Nanobody mutations against Actinoplanes RelE

Target, the addiction module toxin RelE from Actinoplanes: MRLNSGVTRMNKQPDPTPATWTIEVCKTRAGREPFTTFLSSLNPYQRAIAATAIRTVLATRGHAVCETEWGKPLGKGLYEFRVRRTLAAICSEAGIEPPSGIPGGGRVLLRVFFVAYGDRIVLLLGGYNKGRDPSRFRQLREIRRARSILREFRRDQ

Starting nanobody (VHH): QVQLQESGGGLVQAGGSLRLSCAASGNITINDEMGWYRQAPGKEREFVAGIDWPGFARYADSVKGRFTISRDNAKNTVYLQMNSLKPEDTAVYYCAVRRGRSWTSPDYTIYWGQGTQVTVSS

A model of the two together, with the target as the first chain:
Amino acid sequence: MRLNSGVTRMNKQPDPTPATWTIEVCKTRAGREPFTTFLSSLNPYQRAIAATAIRTVLATRGHAVCETEWGKPLGKGLYEFRVRRTLAAICSEAGIEPPSGIPGGGRVLLRVFFVAYGDRIVLLLGGYNKGRDPSRFRQLREIRRARSILREFRRDQ
Amino acid sequence: QVQLQESGGGLVQAGGSLRLSCAASGNITINDEMGWYRQAPGKEREFVAGIDWPGFARYADSVKGRFTISRDNAKNTVYLQMNSLKPEDTAVYYCAVRRGRSWTSPDYTIYWGQGTQVTVSS
Repeated sequence: MRLNSGVTRMNKQPDPTPATWTIEVCKTRAGREPFTTFLSSLNPYQRAIAATAIRTVLATRGHAVCETEWGKPLGKGLYEFRVRRTLAAICSEAGIEPPSGIPGGGRVLLRVFFVAYGDRIVLLLGGYNKGRDPSRFRQLREIRRARSILREFRRDQ
Repeated sequence: QVQLQESGGGLVQAGGSLRLSCAASGNITINDEMGWYRQAPGKEREFVAGIDWPGFARYADSVKGRFTISRDNAKNTVYLQMNSLKPEDTAVYYCAVRRGRSWTSPDYTIYWGQGTQVTVSS
């Protein structure tokens, strides 16, 4: 048995849902990951909702989420993914079992900013909890931040 | 490269409890699932429990309800609380990091710890 080979087929675990889009997290030139920072700011239930919605709905549909209530185009290739459901509702719609140990609860209002590029890649740029801060000022600031991250990404391409 | 250091193994009576810890060196990212596998003498290494960066835990059927995995992302540390231990839980327990190429990629690399012995006596 090779314990340090780095790759083993014996440990392959099935993903919860086959996805047609690859989800990537943007790393800025400074080495920061704004989306990961956003997830870290959420409590466990909110984090579970965001991760589940992204890995089932967004990963399946990409920017086509904007044909539904799940998304909105913000112009110049920037998109907003909108999470407005309970964890249980998302899992039911995706045909998956809810994760154990995370209590089901109320709805959240989360916004996730992304761009689509390459061969069906969703690049996560950041997000915020609109339910905690619903102000128009906060919304505009977060959109400006996402646009700045997107401009840097495009310049490095 | 990820280096993993397990601790917390030992000898315990059936029905008892142990808590394993594993500290990871290097950068742990959102693409990493941390977890535990085990290998009893003469058997293949099997999955026990895993927890991804957002906190989603999954378990082998044989340990559901008895084992709890948790993760401290700030410390790059994963824990396995093992309750109601049975003699068949006796094995070397290996900490592992399953690193995806992207957050949703089906392709991954597994980095292994050195293992810690857990022995459950009747």

The site centred on a hydrophobic patch formed by target I23, F35, L39, A51, I54 and L124, with R55 alongside. Binder W103 in CDR3 lay against it, while CDR2 met the target's helices and I30 in CDR1 touched target V25 and F35. Numbering is sequential along each chain, not by an antibody scheme. All structures were predicted, and effects on binding were inferred from their interface scores rather than measured. Each step mutated the baseline, the best design up to that point.

1. F56W and P106T changed a CDR2 ring resting on target A48 and P99 and a CDR3 proline that grazed target K12. The pair was inferior by the score and was dropped. W56 traded target A48 for I96, while T106 bonded backbone to backbone with K12 and touched target P14. The larger ring may have fitted less well, but neither mutation was isolated.

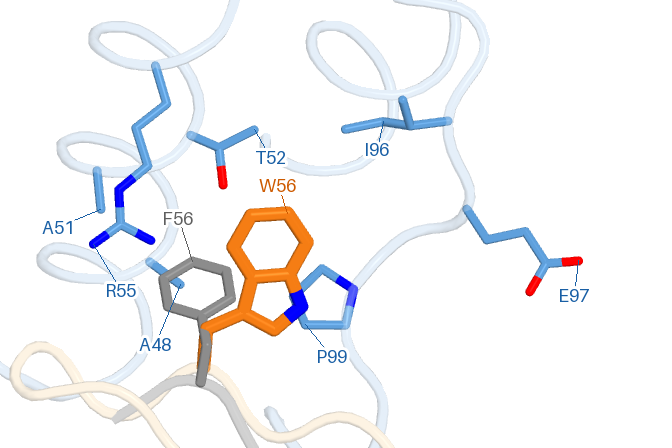
F56W near target A48, I96 and P99, with the old side chain gray, the new one orange and target residues blue. In every panel, a dashed line is a polar contact in that particular model; the text counts only contacts that most of the models share.

2. P54D replaced the CDR2 proline lying against target R47 and A51. It was predicted to be strongly deleterious. The variant could not be placed reliably on the target. Proline may have shaped the loop, and a charge would probably suit nonpolar A51 poorly.

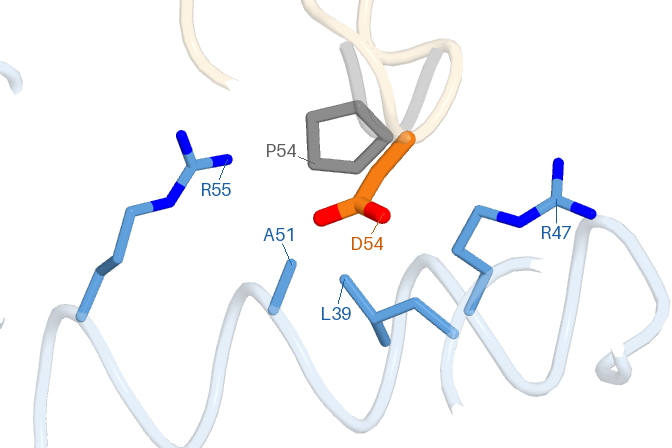
P54D laid onto the baseline pose, near target L39, R47, A51 and R55.

3. W53N and P54Y altered neighbouring CDR2 residues, the tryptophan covering target T36, L39 and S40 and the proline by R47 and A51. Predicted binding was much weaker. No dependable pose emerged. Either lost nonpolar surface at 53 or crowding at 54 could have been responsible.

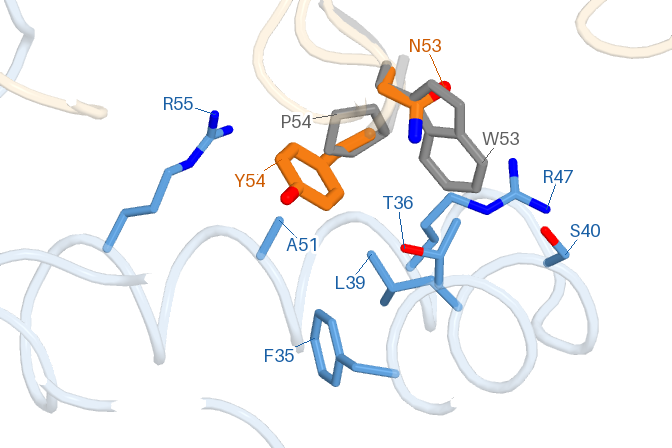
W53N and P54Y laid onto the baseline pose, near target T36, L39, S40 and A51.

4. R58L in CDR2 and R98V in CDR3 removed arginines that had no consistent target contact. The variant was far inferior by the score, and its placement was uncertain. Contacts did not explain this; the arginines may have supported the binder's own structure.

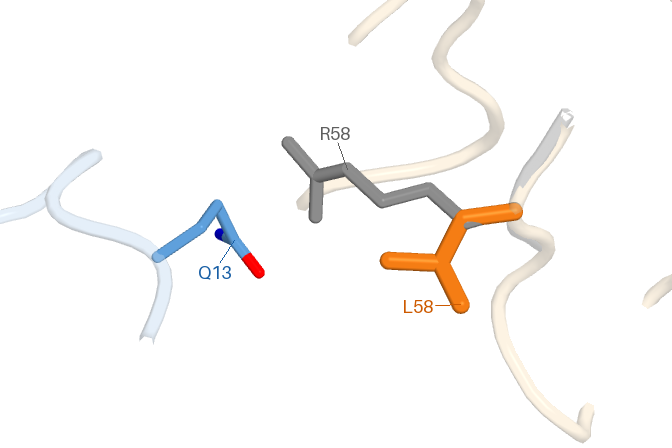
R58L laid onto the baseline pose, near target Q13.

5. F56G removed the side chain on target A48 and P99, and T109S trimmed a CDR3 residue that brushed target V7. Together they were predicted to be very harmful, leaving the starting design as the baseline. The model found no convincing pose. Glycine plausibly gave up packing and loosened CDR2, though this step did not separate the mutations.

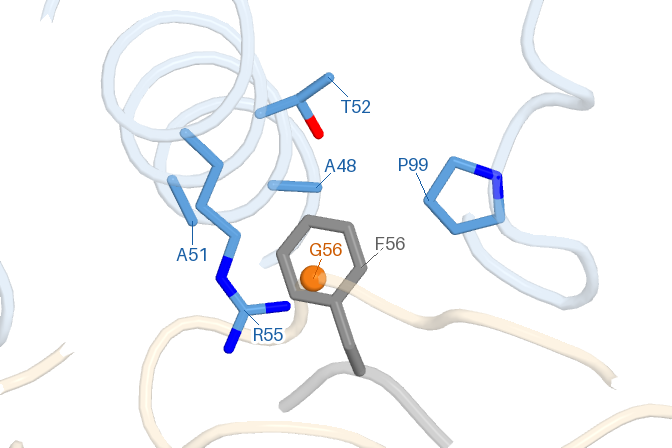
F56G near target A48, A51 and P99.

6. T104N and P106R both fell in CDR3. T104 had hydrogen-bonded to the backbone of target I23 and touched I23 and R55, while P106 only skimmed K12. The pair was predicted to be beneficial and entered the baseline. N104 bonded to the backbones of target W21 and I23, while R106 sat near the like-charged K12. Better anchoring along the target strand may have helped, but neither mutation could be credited alone.

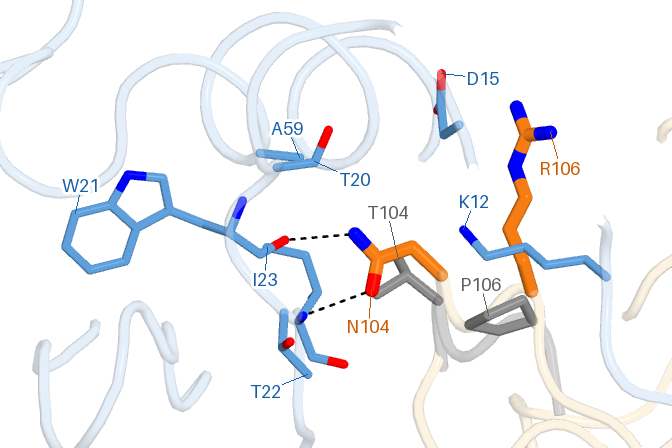
T104N and P106R near target K12, D15, W21 and I23.

7. N104F replaced the asparagine bonded to target W21 and I23, and Y108S replaced a CDR3 tyrosine that lay on target M10 and paired with its backbone. The variant was predicted to bind far more weakly and had no reliable pose. Phenylalanine cannot make asparagine's side-chain hydrogen bonds and serine offers little packing surface, so either could have contributed.

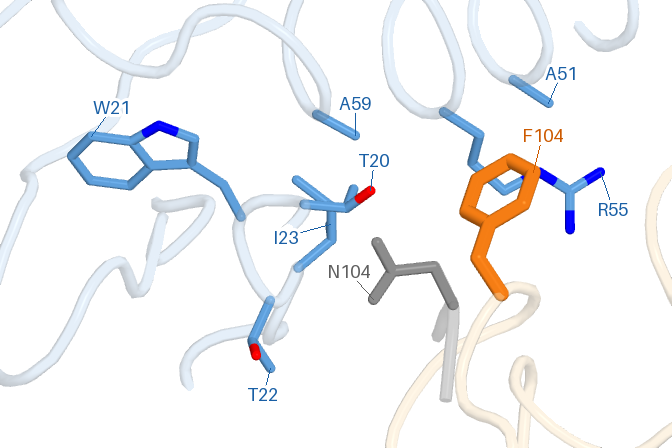
N104F laid onto the baseline pose, near target W21, T22 and I23.

8. W103F shrank the residue that covered the central hydrophobic patch and paired with the backbone of target I23. This was predicted to be strongly deleterious. No trustworthy pose remained to inspect. On this baseline, the smaller ring may have been insufficient to seat the loop.

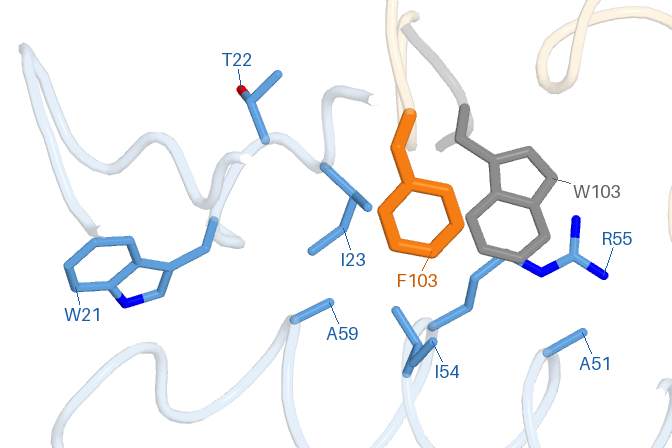
W103F laid onto the baseline pose, near target I23, A51, I54 and R55.

9. P54F enlarged the proline on target A51, and R101W removed a CDR3 positive charge near target R9. The result was far inferior by the score, with an unresolved binding mode. Any relief of repulsion was perhaps outweighed by added bulk or the loss of proline.

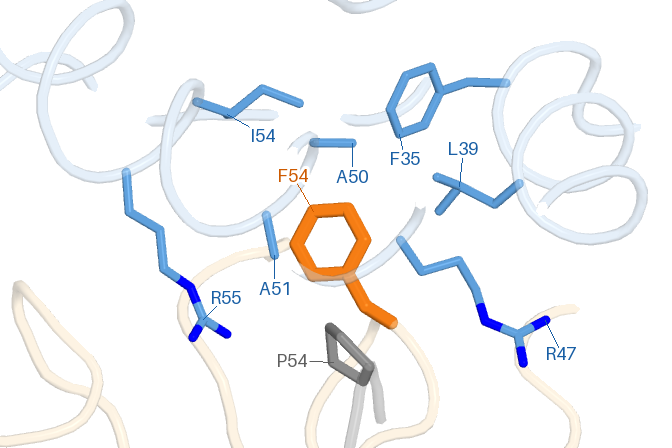
P54F near target L39, R47, A51 and I54.

10. I110S changed a CDR3 residue that touched target M10 and shared a backbone hydrogen bond with target T8. It was predicted to be neutral and was not kept. The pose shifted: S110 made no lasting contact, binder Y108 released M10, and binder Y111 left target V7. These contacts with the target's N-terminal loop apparently added little.

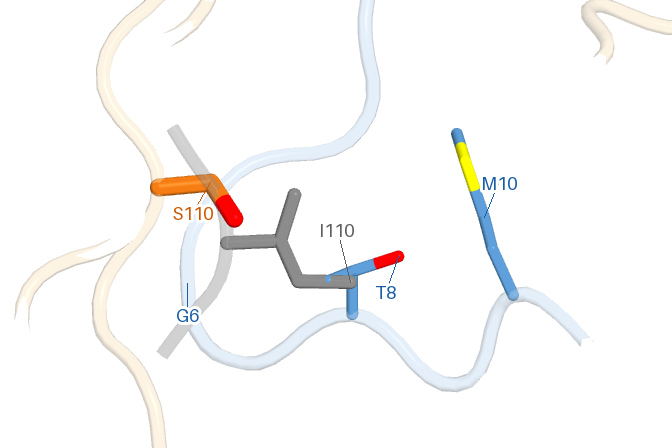
I110S near target G6, T8 and M10.

11. F56I put a branched aliphatic side chain in place of the ring on target A48 and P99. The variant was predicted to bind more tightly and became the baseline. I56 kept both contacts, and binder N104 now also touched target R55. Isoleucine probably matched this small nonpolar site better than a ring did, while retaining packing that glycine could not supply.

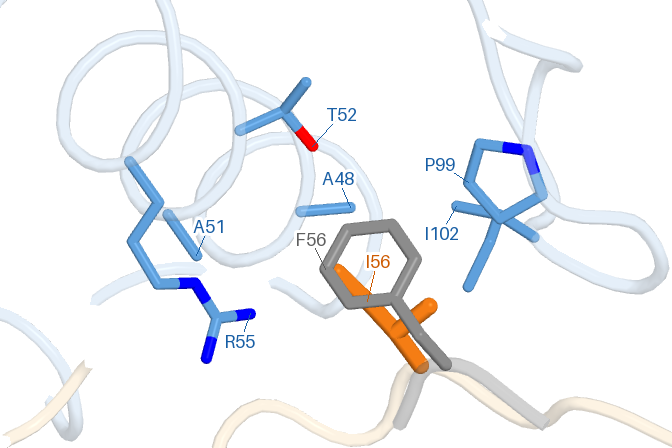
F56I near target A48, T52 and P99.

12. D52N neutralized the CDR2 aspartate salt-bridged to target R55, and Y59L replaced a tyrosine in faint contact with target S100. The pair was predicted to be very harmful. Neither new residue held a target contact, and binder N104 lost its packing against target T22 and R55, although binder P54 regained R47. Losing the salt bridge was the likeliest cause, but Y59L could have contributed.

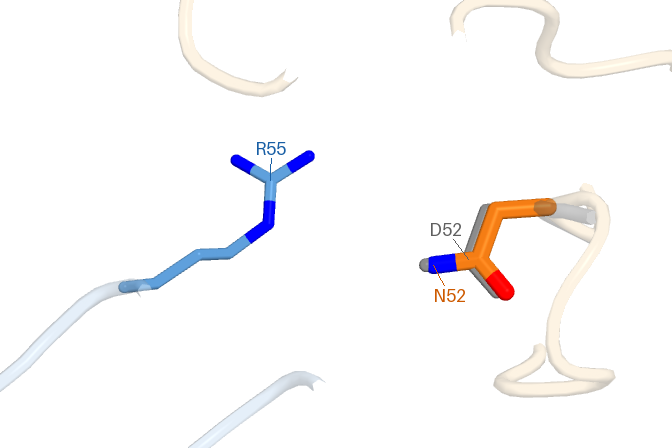
D52N beside target R55.

13. R106K and D107E preserved both charges in CDR3. In this baseline R106 formed a salt bridge with target D15, and D107 grazed target M10 and K12. The mutations were predicted to be harmless but were not carried forward. K106 lay against K12 and E107 had no regular partner, suggesting that the D15 bridge was dispensable.

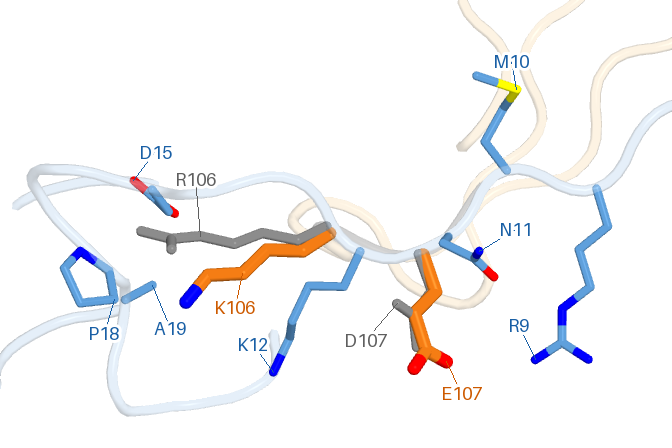
R106K and D107E near target M10, K12 and D15.

14. T109S, now alone, shortened a residue that just reached target T8. Predicted binding was about the same, and the baseline stood. S109 made only glancing contacts with target V7, T8 and R9. This tolerance pointed to F56G as the problem in step 5, although the baseline had since changed.

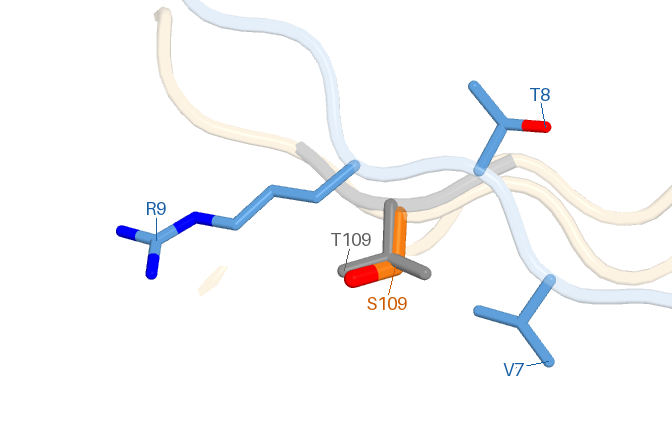
T109S near target V7, T8 and R9.

15. N104T restored threonine where asparagine had bonded to target W21 and I23 and touched T22, I23 and R55, while T109Y enlarged the residue skimming T8. The variant was far inferior by the score. T104 kept the hydrogen bonds but lost T22 and R55; Y109 met target V7 and R9, and binder I30 gained target T36. Reduced packing at 104 or bulk at 109 may have mattered, but the contacts gave no clear answer.

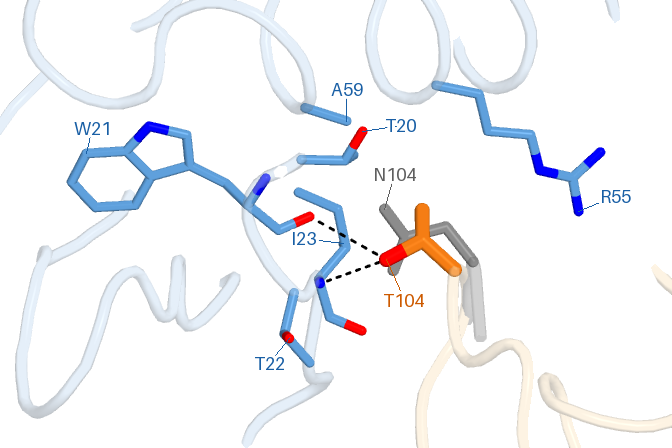
N104T near target W21, T22, I23 and R55.

16. G100S changed a CDR3 glycine with no persistent target contact, and W103F again replaced the tryptophan on the hydrophobic patch. The pair was predicted to be helpful and was kept. S100 stayed off the interface. F103 retained the I23 backbone pairing and most packing, exchanged target L124 for V25, and added a backbone hydrogen bond to R55. Binder I30 gained target T36 and binder R106 engaged target T20, while N104 lost its packing with T22 and R55. Serine may have reshaped the loop to suit phenylalanine, but I56, also absent in step 8, could have played a part.

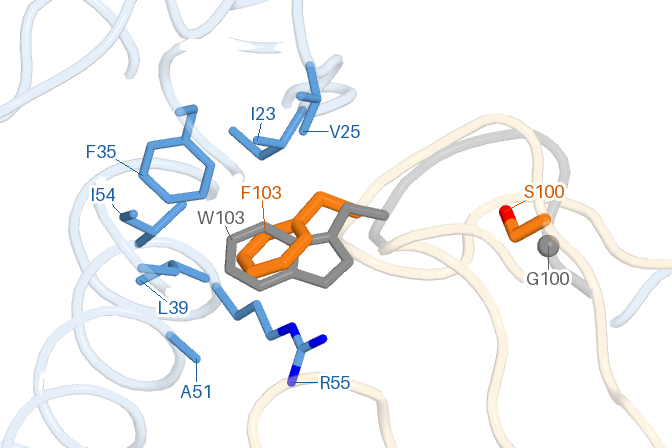
W103F and G100S, with target I23, V25, F35, L39 and R55.

The best design carried F56I, G100S, W103F, T104N and P106R. It was far superior to the start by the score, and its interface was predicted with confidence.

Final sequence: QVQLQESGGGLVQAGGSLRLSCAASGNITINDEMGWYRQAPGKEREFVAGIDWPGIARYADSVKGRFTISRDNAKNTVYLQMNSLKPEDTAVYYCAVRRSRSFNSRDYTIYWGQGTQVTVSS

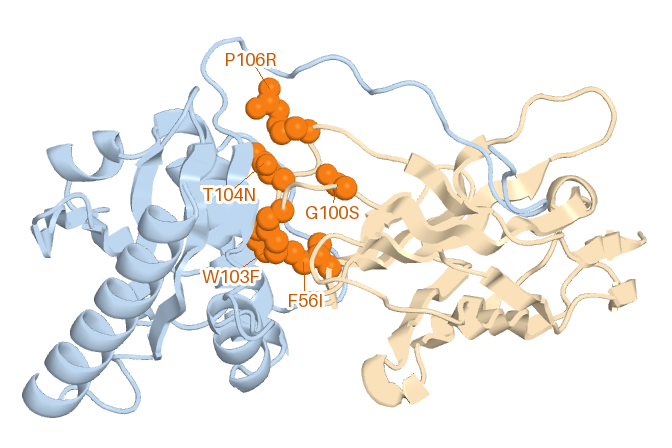
The whole final complex, with the target pale blue, the binder pale orange and side chains that differ from the start as orange spheres.

Against this target, the predictions favored an aromatic residue at binder position 103, covering the hydrophobic patch and pairing its backbone with target I23. Ring size depended on context, since phenylalanine was favored only alongside S100 and I56. Next to it, they favored N104 and R106, introduced together, whose polar side chains ended up hydrogen-bonding along target T20 to I23.

In CDR2, the favored pattern was an acid at 52 facing target R55, tryptophan at 53 on the helix, proline at 54 beside target A51, and a medium-sized aliphatic residue at 56 against target A48 and P99. Binder I30 added nonpolar contact but was never varied. Contacts with the target's N-terminal loop seemed to matter less.

The predictions disfavored every variant that replaced binder P54. They also disfavored variants that neutralized D52, removed W53, put glycine or tryptophan at 56, replaced N104, or removed R58 and R98, although each of those cautions rested on paired mutations.